# Mutating a minibinder against Cas2

The target is the CRISPR-associated endoribonuclease Cas2 from Bacillota.

Target sequence: MNVRFMRLLLFFDLPTETNTDLKRYRDFIKFLKKDGYMRMQYSVYTKLCINADAAVTVSKRLKKNYPSKGDIRFMVVTENQYQNIEILNETHRLQEKITNINRMLIIGGGKNVD

Starting binder sequence: SLRHRLEFKRQEAEEGARLLAGSPGFQRRALGLVEKVRALEARHAKARSEEEVAAIYRELMGVRKQYAQTVSDVENA

Predicted complex (target, then binder):
Amino acid sequence: MNVRFMRLLLFFDLPTETNTDLKRYRDFIKFLKKDGYMRMQYSVYTKLCINADAAVTVSKRLKKNYPSKGDIRFMVVTENQYQNIEILNETHRLQEKITNINRMLIIGGGKNVD
Amino acid sequence: SLRHRLEFKRQEAEEGARLLAGSPGFQRRALGLVEKVRALEARHAKARSEEEVAAIYRELMGVRKQYAQTVSDVENA
Repeated sequence: MNVRFMRLLLFFDLPTETNTDLKRYRDFIKFLKKDGYMRMQYSVYTKLCINADAAVTVSKRLKKNYPSKGDIRFMVVTENQYQNIEILNETHRLQEKITNINRMLIIGGGKNVD
Repeated sequence: SLRHRLEFKRQEAEEGARLLAGSPGFQRRALGLVEKVRALEARHAKARSEEEVAAIYRELMGVRKQYAQTVSDVENA
């Protein structure tokens, strides 16, 4: 078996102003979950594919199920490329969380964003 | 958040393990990483100091490296 894992990266910005907008958003998320996508971060979803042929099949299914409004983009990369994504500010965000907790204890402060 | 990063990495490793059913050696490696992340999740739930959280974060970075190596090894097999 020729295993070369591919990763589909999906990016979107969908309107959320009306009830119709919200239904369209929810229907798309329902599709993504049913089709095995995982949410990497806000409005970024991924799906692992066993090879390039599987990535083509997944891409075709996405092209048949995307919502009629919004900015929706995807690309396919190798899993190796994906797993080597550089994460910036990760240590800084961790330190900020720790520092804010310590400051809350000192001053009795409010809730912090993780 | 660290909790979400741990959950996401566990799910990624579980996803990879499912696709590696035809390669038992590599599947065992991926499942081993799932178990490591589960242990990190349990430790994080009990963590009470910034030192504990930082240690869990460093171990997660090690798991990320090991998983990337597993992917590379599968591709070169």

All structures and binding outcomes described here are computed predictions rather than measurements.

## Round 1: R58S

For the R58S variant, predicted affinity rises relative to the starting design. Neither Arg58 nor Ser58, on the binder's third helix, keeps a stable contact with the target. The binder shifts its position, but no direct contact explains the gain. R58S is carried forward as the running best.

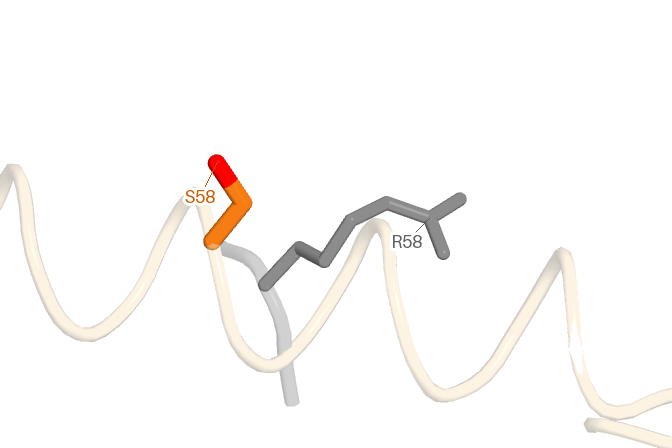
R58S, with the old side chain gray and the new one orange; target residues, blue in close-ups, are too distant to appear. Only one of the repeated predictions is pictured each time, with dashes for its possible hydrogen bonds; the discussion ignores those that don't recur across predictions.

## Round 2: H44L

Modeling suggests that H44L greatly loosens binding compared with the running best. His44, on the binder's second helix, has no lasting target contact, yet with leucine there the binder cannot be placed reliably. The contacts leave this loss unexplained, and His44 stays.

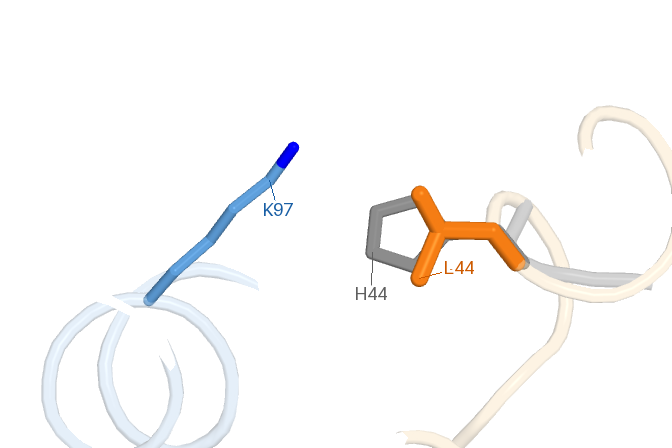
H44L superimposed on the earlier design's pose, with target Lys97.

## Round 3: E12Y

E12Y is predicted to make the binder far less sticky than the running best. Glu12, on its first helix, rests against target Met38 and Tyr82 and hydrogen-bonds to the latter. The variant has no dependable binding position, possibly because a bulky ring cannot fit where the carboxylate sits. Glu12 is retained.

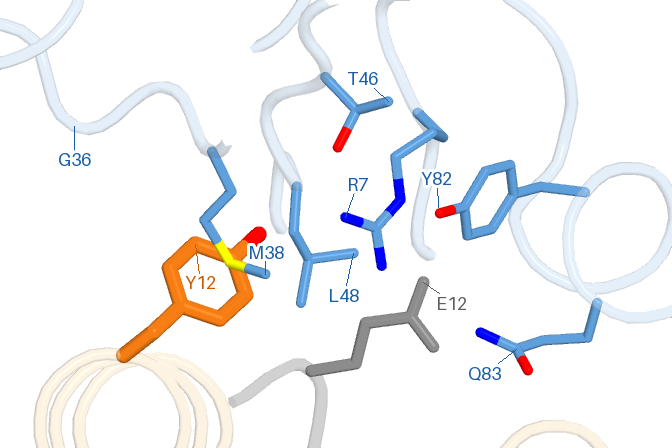
E12Y overlaid on the earlier design's pose, among target residues including Arg7, Met38, Tyr82 and Gln83.

## Round 4: A68M

With A68M, computed affinity climbs far above that of the running best. Ala68, on the binder's third helix, only grazes target Asn80 and Gln83, whereas methionine packs against both. Its long, flexible side chain probably fills a gap that alanine cannot span.

Binder Glu12 and Tyr67 also gain hydrogen bonds to target Gln83 and Glu79, respectively, while binder Arg64 loses one to the backbone of target Ile85. A68M joins R58S in the running best.

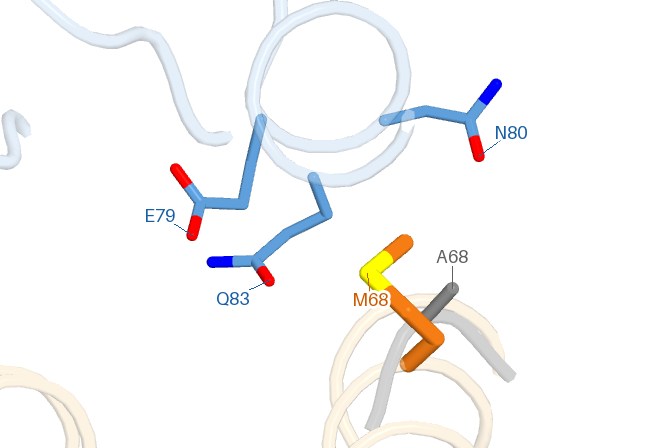
A68M beside target Glu79, Asn80 and Gln83.

## Round 5: R5E

The modeled complex suggests that R5E weakens binding relative to the running best. Arg5, on the binder's first helix, lies against target Ile87 and Glu90, though near the like charge of Arg93. Glutamate merely brushes target Leu94.

The binder shifts, and despite new salt bridges, its Lys9 and Glu12 lose hydrogen bonds to target Gln83 and Tyr82. These losses may outweigh any relief of repulsion, and the variant is dropped.

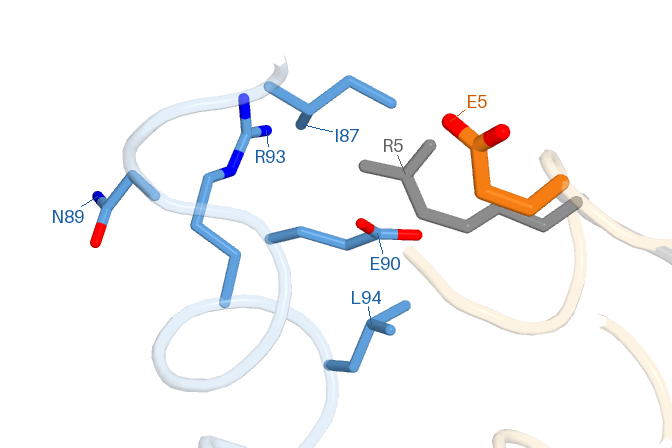
R5E with target Ile87, Asn89, Glu90, Arg93 and Leu94.

## Round 6: V74A

V74A leaves the binder less sticky than the running best in the prediction. Val74, near the end of its third helix, packs against target Val3 and Phe5, while alanine scarcely reaches Val3. Removing two methyl groups plausibly thins the cover over this hydrophobic patch, although binder Leu19 gains contact with Phe5. The running best is unchanged.

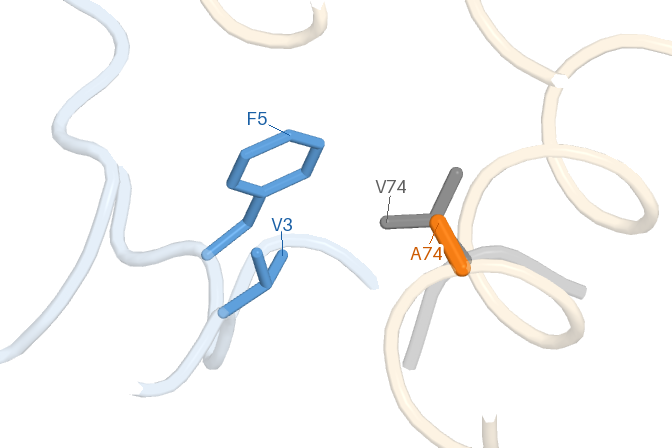
V74A next to target Val3 and Phe5.

## Round 7: M68H

For M68H, predicted affinity falls far below that of the running best. Binder Met68 contacts target Asn80 and Gln83, but histidine keeps only Gln83. Hydrogen bonds from binder Glu12 and Arg64 to target Gln83 vanish, as does that from binder Tyr67 to target Glu79. A rigid, polar ring seems to follow this surface less well than methionine, which is kept.

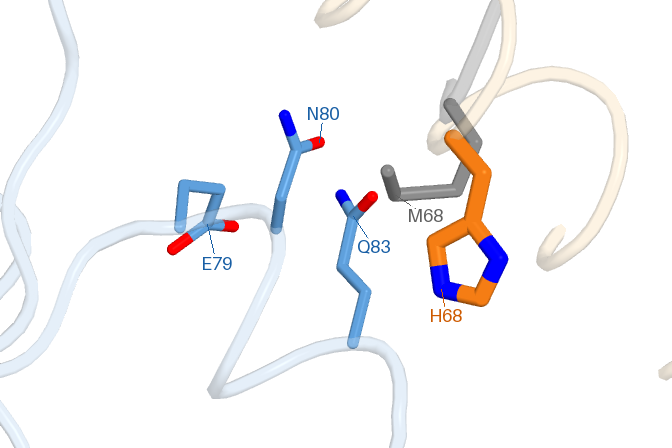
M68H facing target Glu79, Asn80 and Gln83.

## Round 8: E15D/Y67F

The model indicates that E15D/Y67F loosens binding compared with the running best. Glu15, on the binder's first helix, forms a salt bridge with target Arg7, packs against Met38 and Leu48, and hydrogen-bonds to the Leu48 backbone. The shorter aspartate only skims target Gly36 and Met38.

On the binder's third helix, Phe67 lacks tyrosine's hydroxyl and loses the hydrogen bond to target Glu79, along with close packing on Glu79 and Gln83. Either mutation could be responsible, and neither is kept.

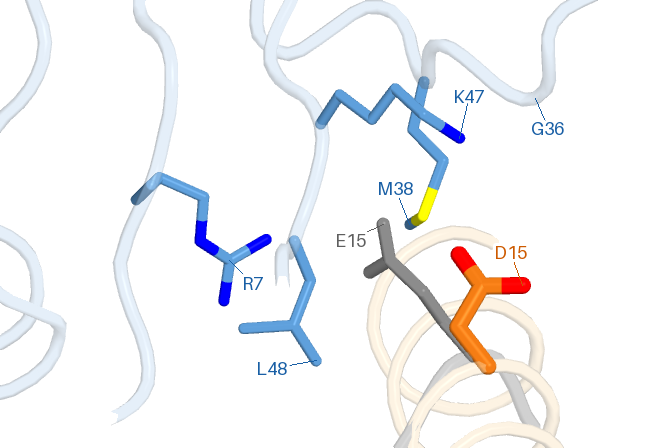
E15D with target Arg7, Gly36, Met38, Lys47 and Leu48.

## Round 9: R5E/G16L

R5E/G16L is expected to make the binder stickier than the running best. Gly16, on its first helix, hardly meets target Leu48, whereas leucine packs against both Phe5 and Leu48. Binder Glu5 gives up arginine's packing and sits near the like charge of target Glu90.

Because R5E alone fares worse on the same background in round 5, the gain points to G16L, probably through burial of hydrophobic surface. Both mutations are carried forward.

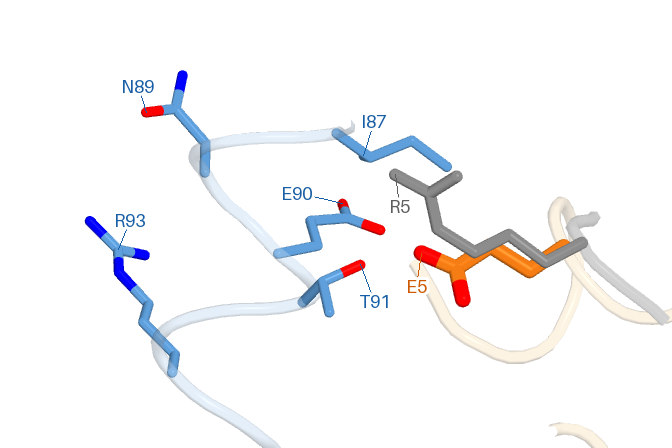
R5E near target Ile87, Asn89, Glu90, Thr91 and Arg93.

## Round 10: Y67Q

With Y67Q, computed affinity drops relative to the running best. Binder Tyr67 hydrogen-bonds to target Glu79 and lies against Glu79 and Gln83, but glutamine holds no persistent contact. The binder moves, and its Lys9 and Glu12 lose their bonds to target Gln83. Together with round 8, this suggests that ring and hydroxyl are both useful. Tyr67 stays.

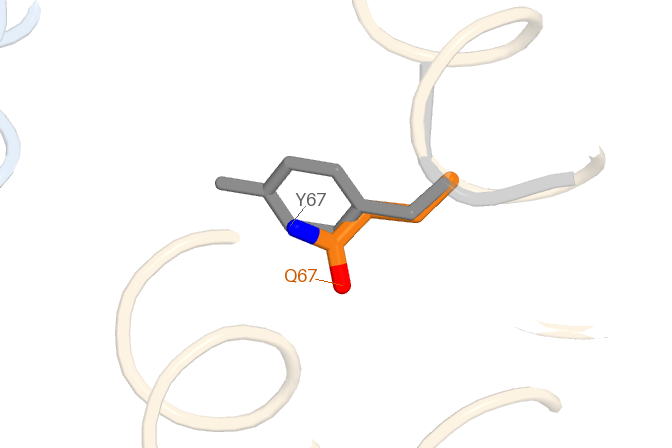
Y67Q, with the old binder superimposed on the new pose and no target residue near enough to draw.

## Round 11: Y57F

The modeled complex suggests that Y57F binds about as tightly as the running best. Tyr57, on the binder's third helix, contacts target Leu94 and Gln95. Phenylalanine keeps both and adds Thr91 and Ile98, so a wider set of contacts need not bring a gain. Either aromatic ring appears to serve, and Tyr57 remains.

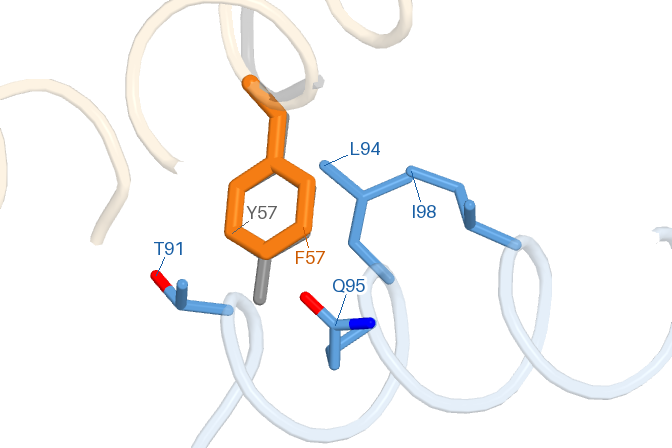
Y57F among target Thr91, Leu94, Gln95 and Ile98.

## Round 12: E12V

In the prediction, E12V renders the binder much less sticky than the running best. Valine packs against target Arg7 and Met38 but cannot make glutamate's hydrogen bonds to Tyr82 and Gln83. The binder shifts, its Lys9 parts from target Gln83, and its Glu15 loses bonds to target Arg7 and Leu48. Binder Glu12, which is retained, may therefore help position the whole first helix.

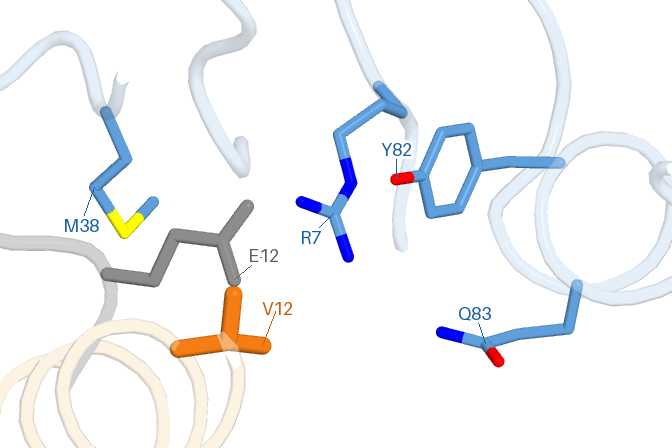
E12V with target Arg7, Met38, Tyr82 and Gln83.

## Round 13: F8L/V74A

For F8L/V74A, predicted affinity rises above that of the running best. Phe8, on the binder's first helix, contacts target Met38, Met40 and Tyr82, while leucine keeps only Met40. Binder Ala74 just brushes target Val3 and Phe5, where valine packs.

Elsewhere, binder Leu19 and Leu20 gain packing on target Ile50 and Phe5, respectively, and binder Tyr57 hydrogen-bonds to target Glu90. Smaller side chains may let the helices settle better. V74A alone is unfavorable in round 6, but on a different background, so neither mutation can take sole credit. Both are carried forward.

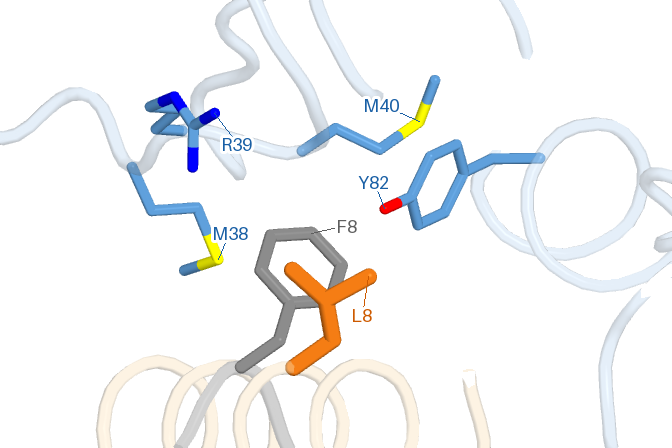
F8L beside target Met38, Arg39, Met40 and Tyr82.

## Round 14: V53D/M68A

Modeling suggests that V53D/M68A greatly weakens binding relative to the running best. Val53, on the binder's third helix, rests on target Leu94. The variant docks differently, with its Asp53 hydrogen-bonded to target Tyr25 and salt-bridged to Arg39. Binder Ala68 loses methionine's packing on target Glu79, Asn80 and Gln83. That loss fits round 4, but putting a charge at a hydrophobic contact may also contribute. The pair is discarded.

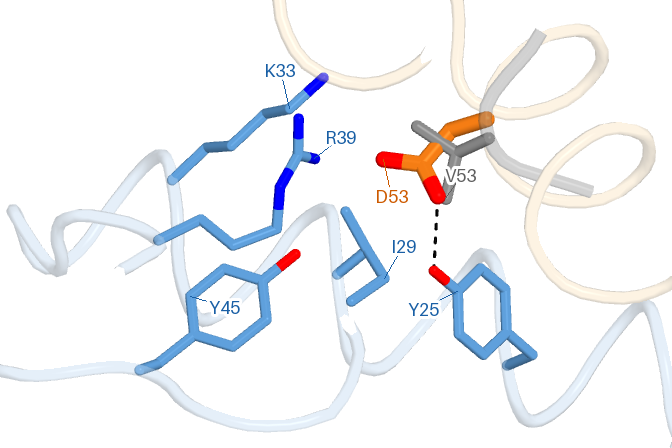
V53D, with the old binder overlaid on the new pose, near target residues including Tyr25 and Arg39.

## Round 15: K9M

K9M is predicted to leave the binder less sticky than the running best. Lys9, on its first helix, donates a hydrogen bond to target Gln83, whereas methionine finds no stable partner. Binder Glu12 also trades its bonds to target Tyr82 and Gln83 for a salt bridge with Arg7. Lysine seems to support this polar network, and it stays.

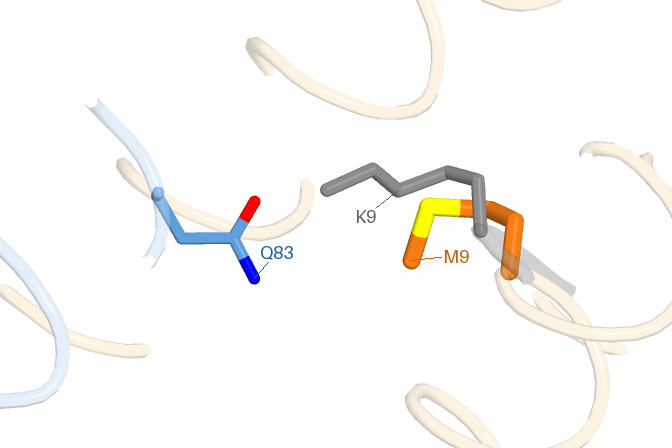
K9M next to target Gln83.

## Round 16: E5L/K9Q

With E5L/K9Q, computed affinity falls relative to the running best. Binder Leu5 removes a like charge near target Glu90, but binder Gln9 loses the bond to target Gln83, and neither new residue holds a contact. Glutamine may be too short to replace lysine, although the two effects cannot be separated. Neither mutation is adopted.

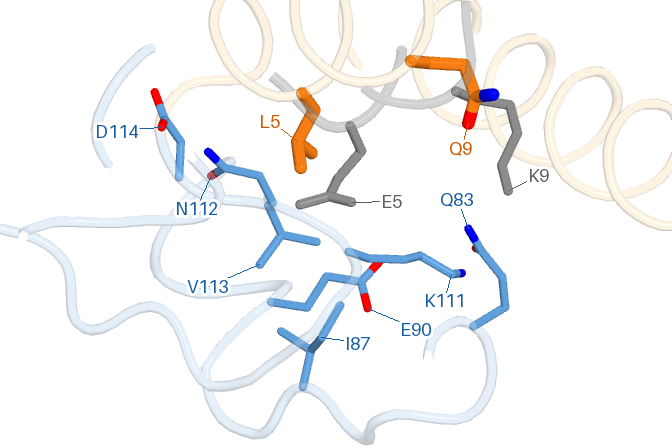
E5L/K9Q with target residues including Gln83, Ile87 and Glu90.

## Round 17: E12M/Y57R

The modeled complex suggests that E12M/Y57R loosens binding compared with the running best. Binder Met12 packs against target Met38 and Gln83 without glutamate's hydrogen bonds. Binder Arg57 only grazes target Arg93, giving up tyrosine's hold on Glu90 and Thr91. The binder shifts, and its Arg64 loses a salt bridge with target Glu90. Either mutation could account for the decline, and both are dropped.

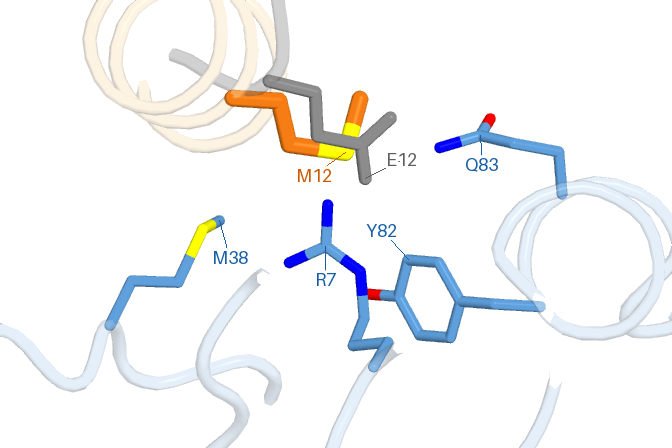
E12M among target Arg7, Met38, Tyr82 and Gln83.

## The final design: R5E/F8L/G16L/R58S/A68M/V74A

The best design overall comes from round 13. It is predicted to bind far better than the starting design, and its interface is modeled with confidence.

Final binder sequence: SLRHELELKRQEAEELARLLAGSPGFQRRALGLVEKVRALEARHAKARSEEEVAAIYSELMGVRKQYMQTVSDAENA

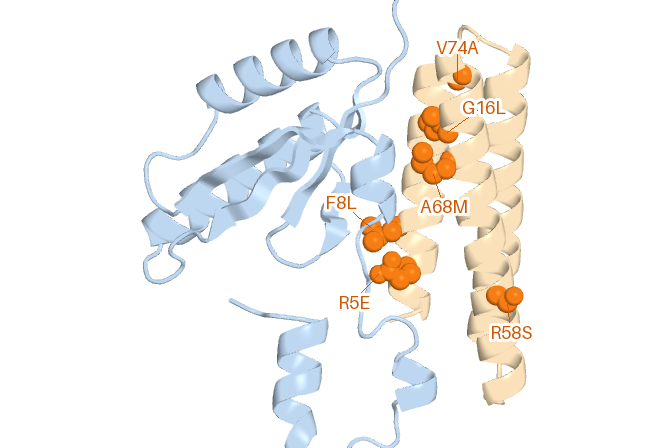
The final complex, with the target pale blue, the binder pale orange and side chains that differ from the start as orange spheres.

## What Cas2 asks of a binder

The predictions favor a binder whose first and third helices fill gaps with nonpolar side chains. Methionine suits binder position 68, against target Glu79, Asn80 and Gln83. Leucine suits position 16, joining binder Leu19 and Leu20 over the hydrophobic patch around target Phe5 and Leu48. Larger is not always better, since binder Leu8 and Ala74 are favored as a pair.

The preferred polar contacts are specific: binder Glu12 to target Tyr82 and Gln83, binder Lys9 to target Gln83, and binder Tyr67 to target Glu79. Binder position 57 accepts tyrosine or phenylalanine, while the case for keeping its Glu15 and Val53 rests only on paired mutations. Away from the interface, binder Ser58 and His44 are preferred for reasons the contacts do not reveal.

The predictions disfavor aromatic or nonpolar replacements at binder position 12, alanine or histidine at 68, and losing the hydrogen bonds at 9 and 67. Binder Glu5 is unfavorable when introduced alone, so its presence in the final design is no reason to place an acid beside target Glu90.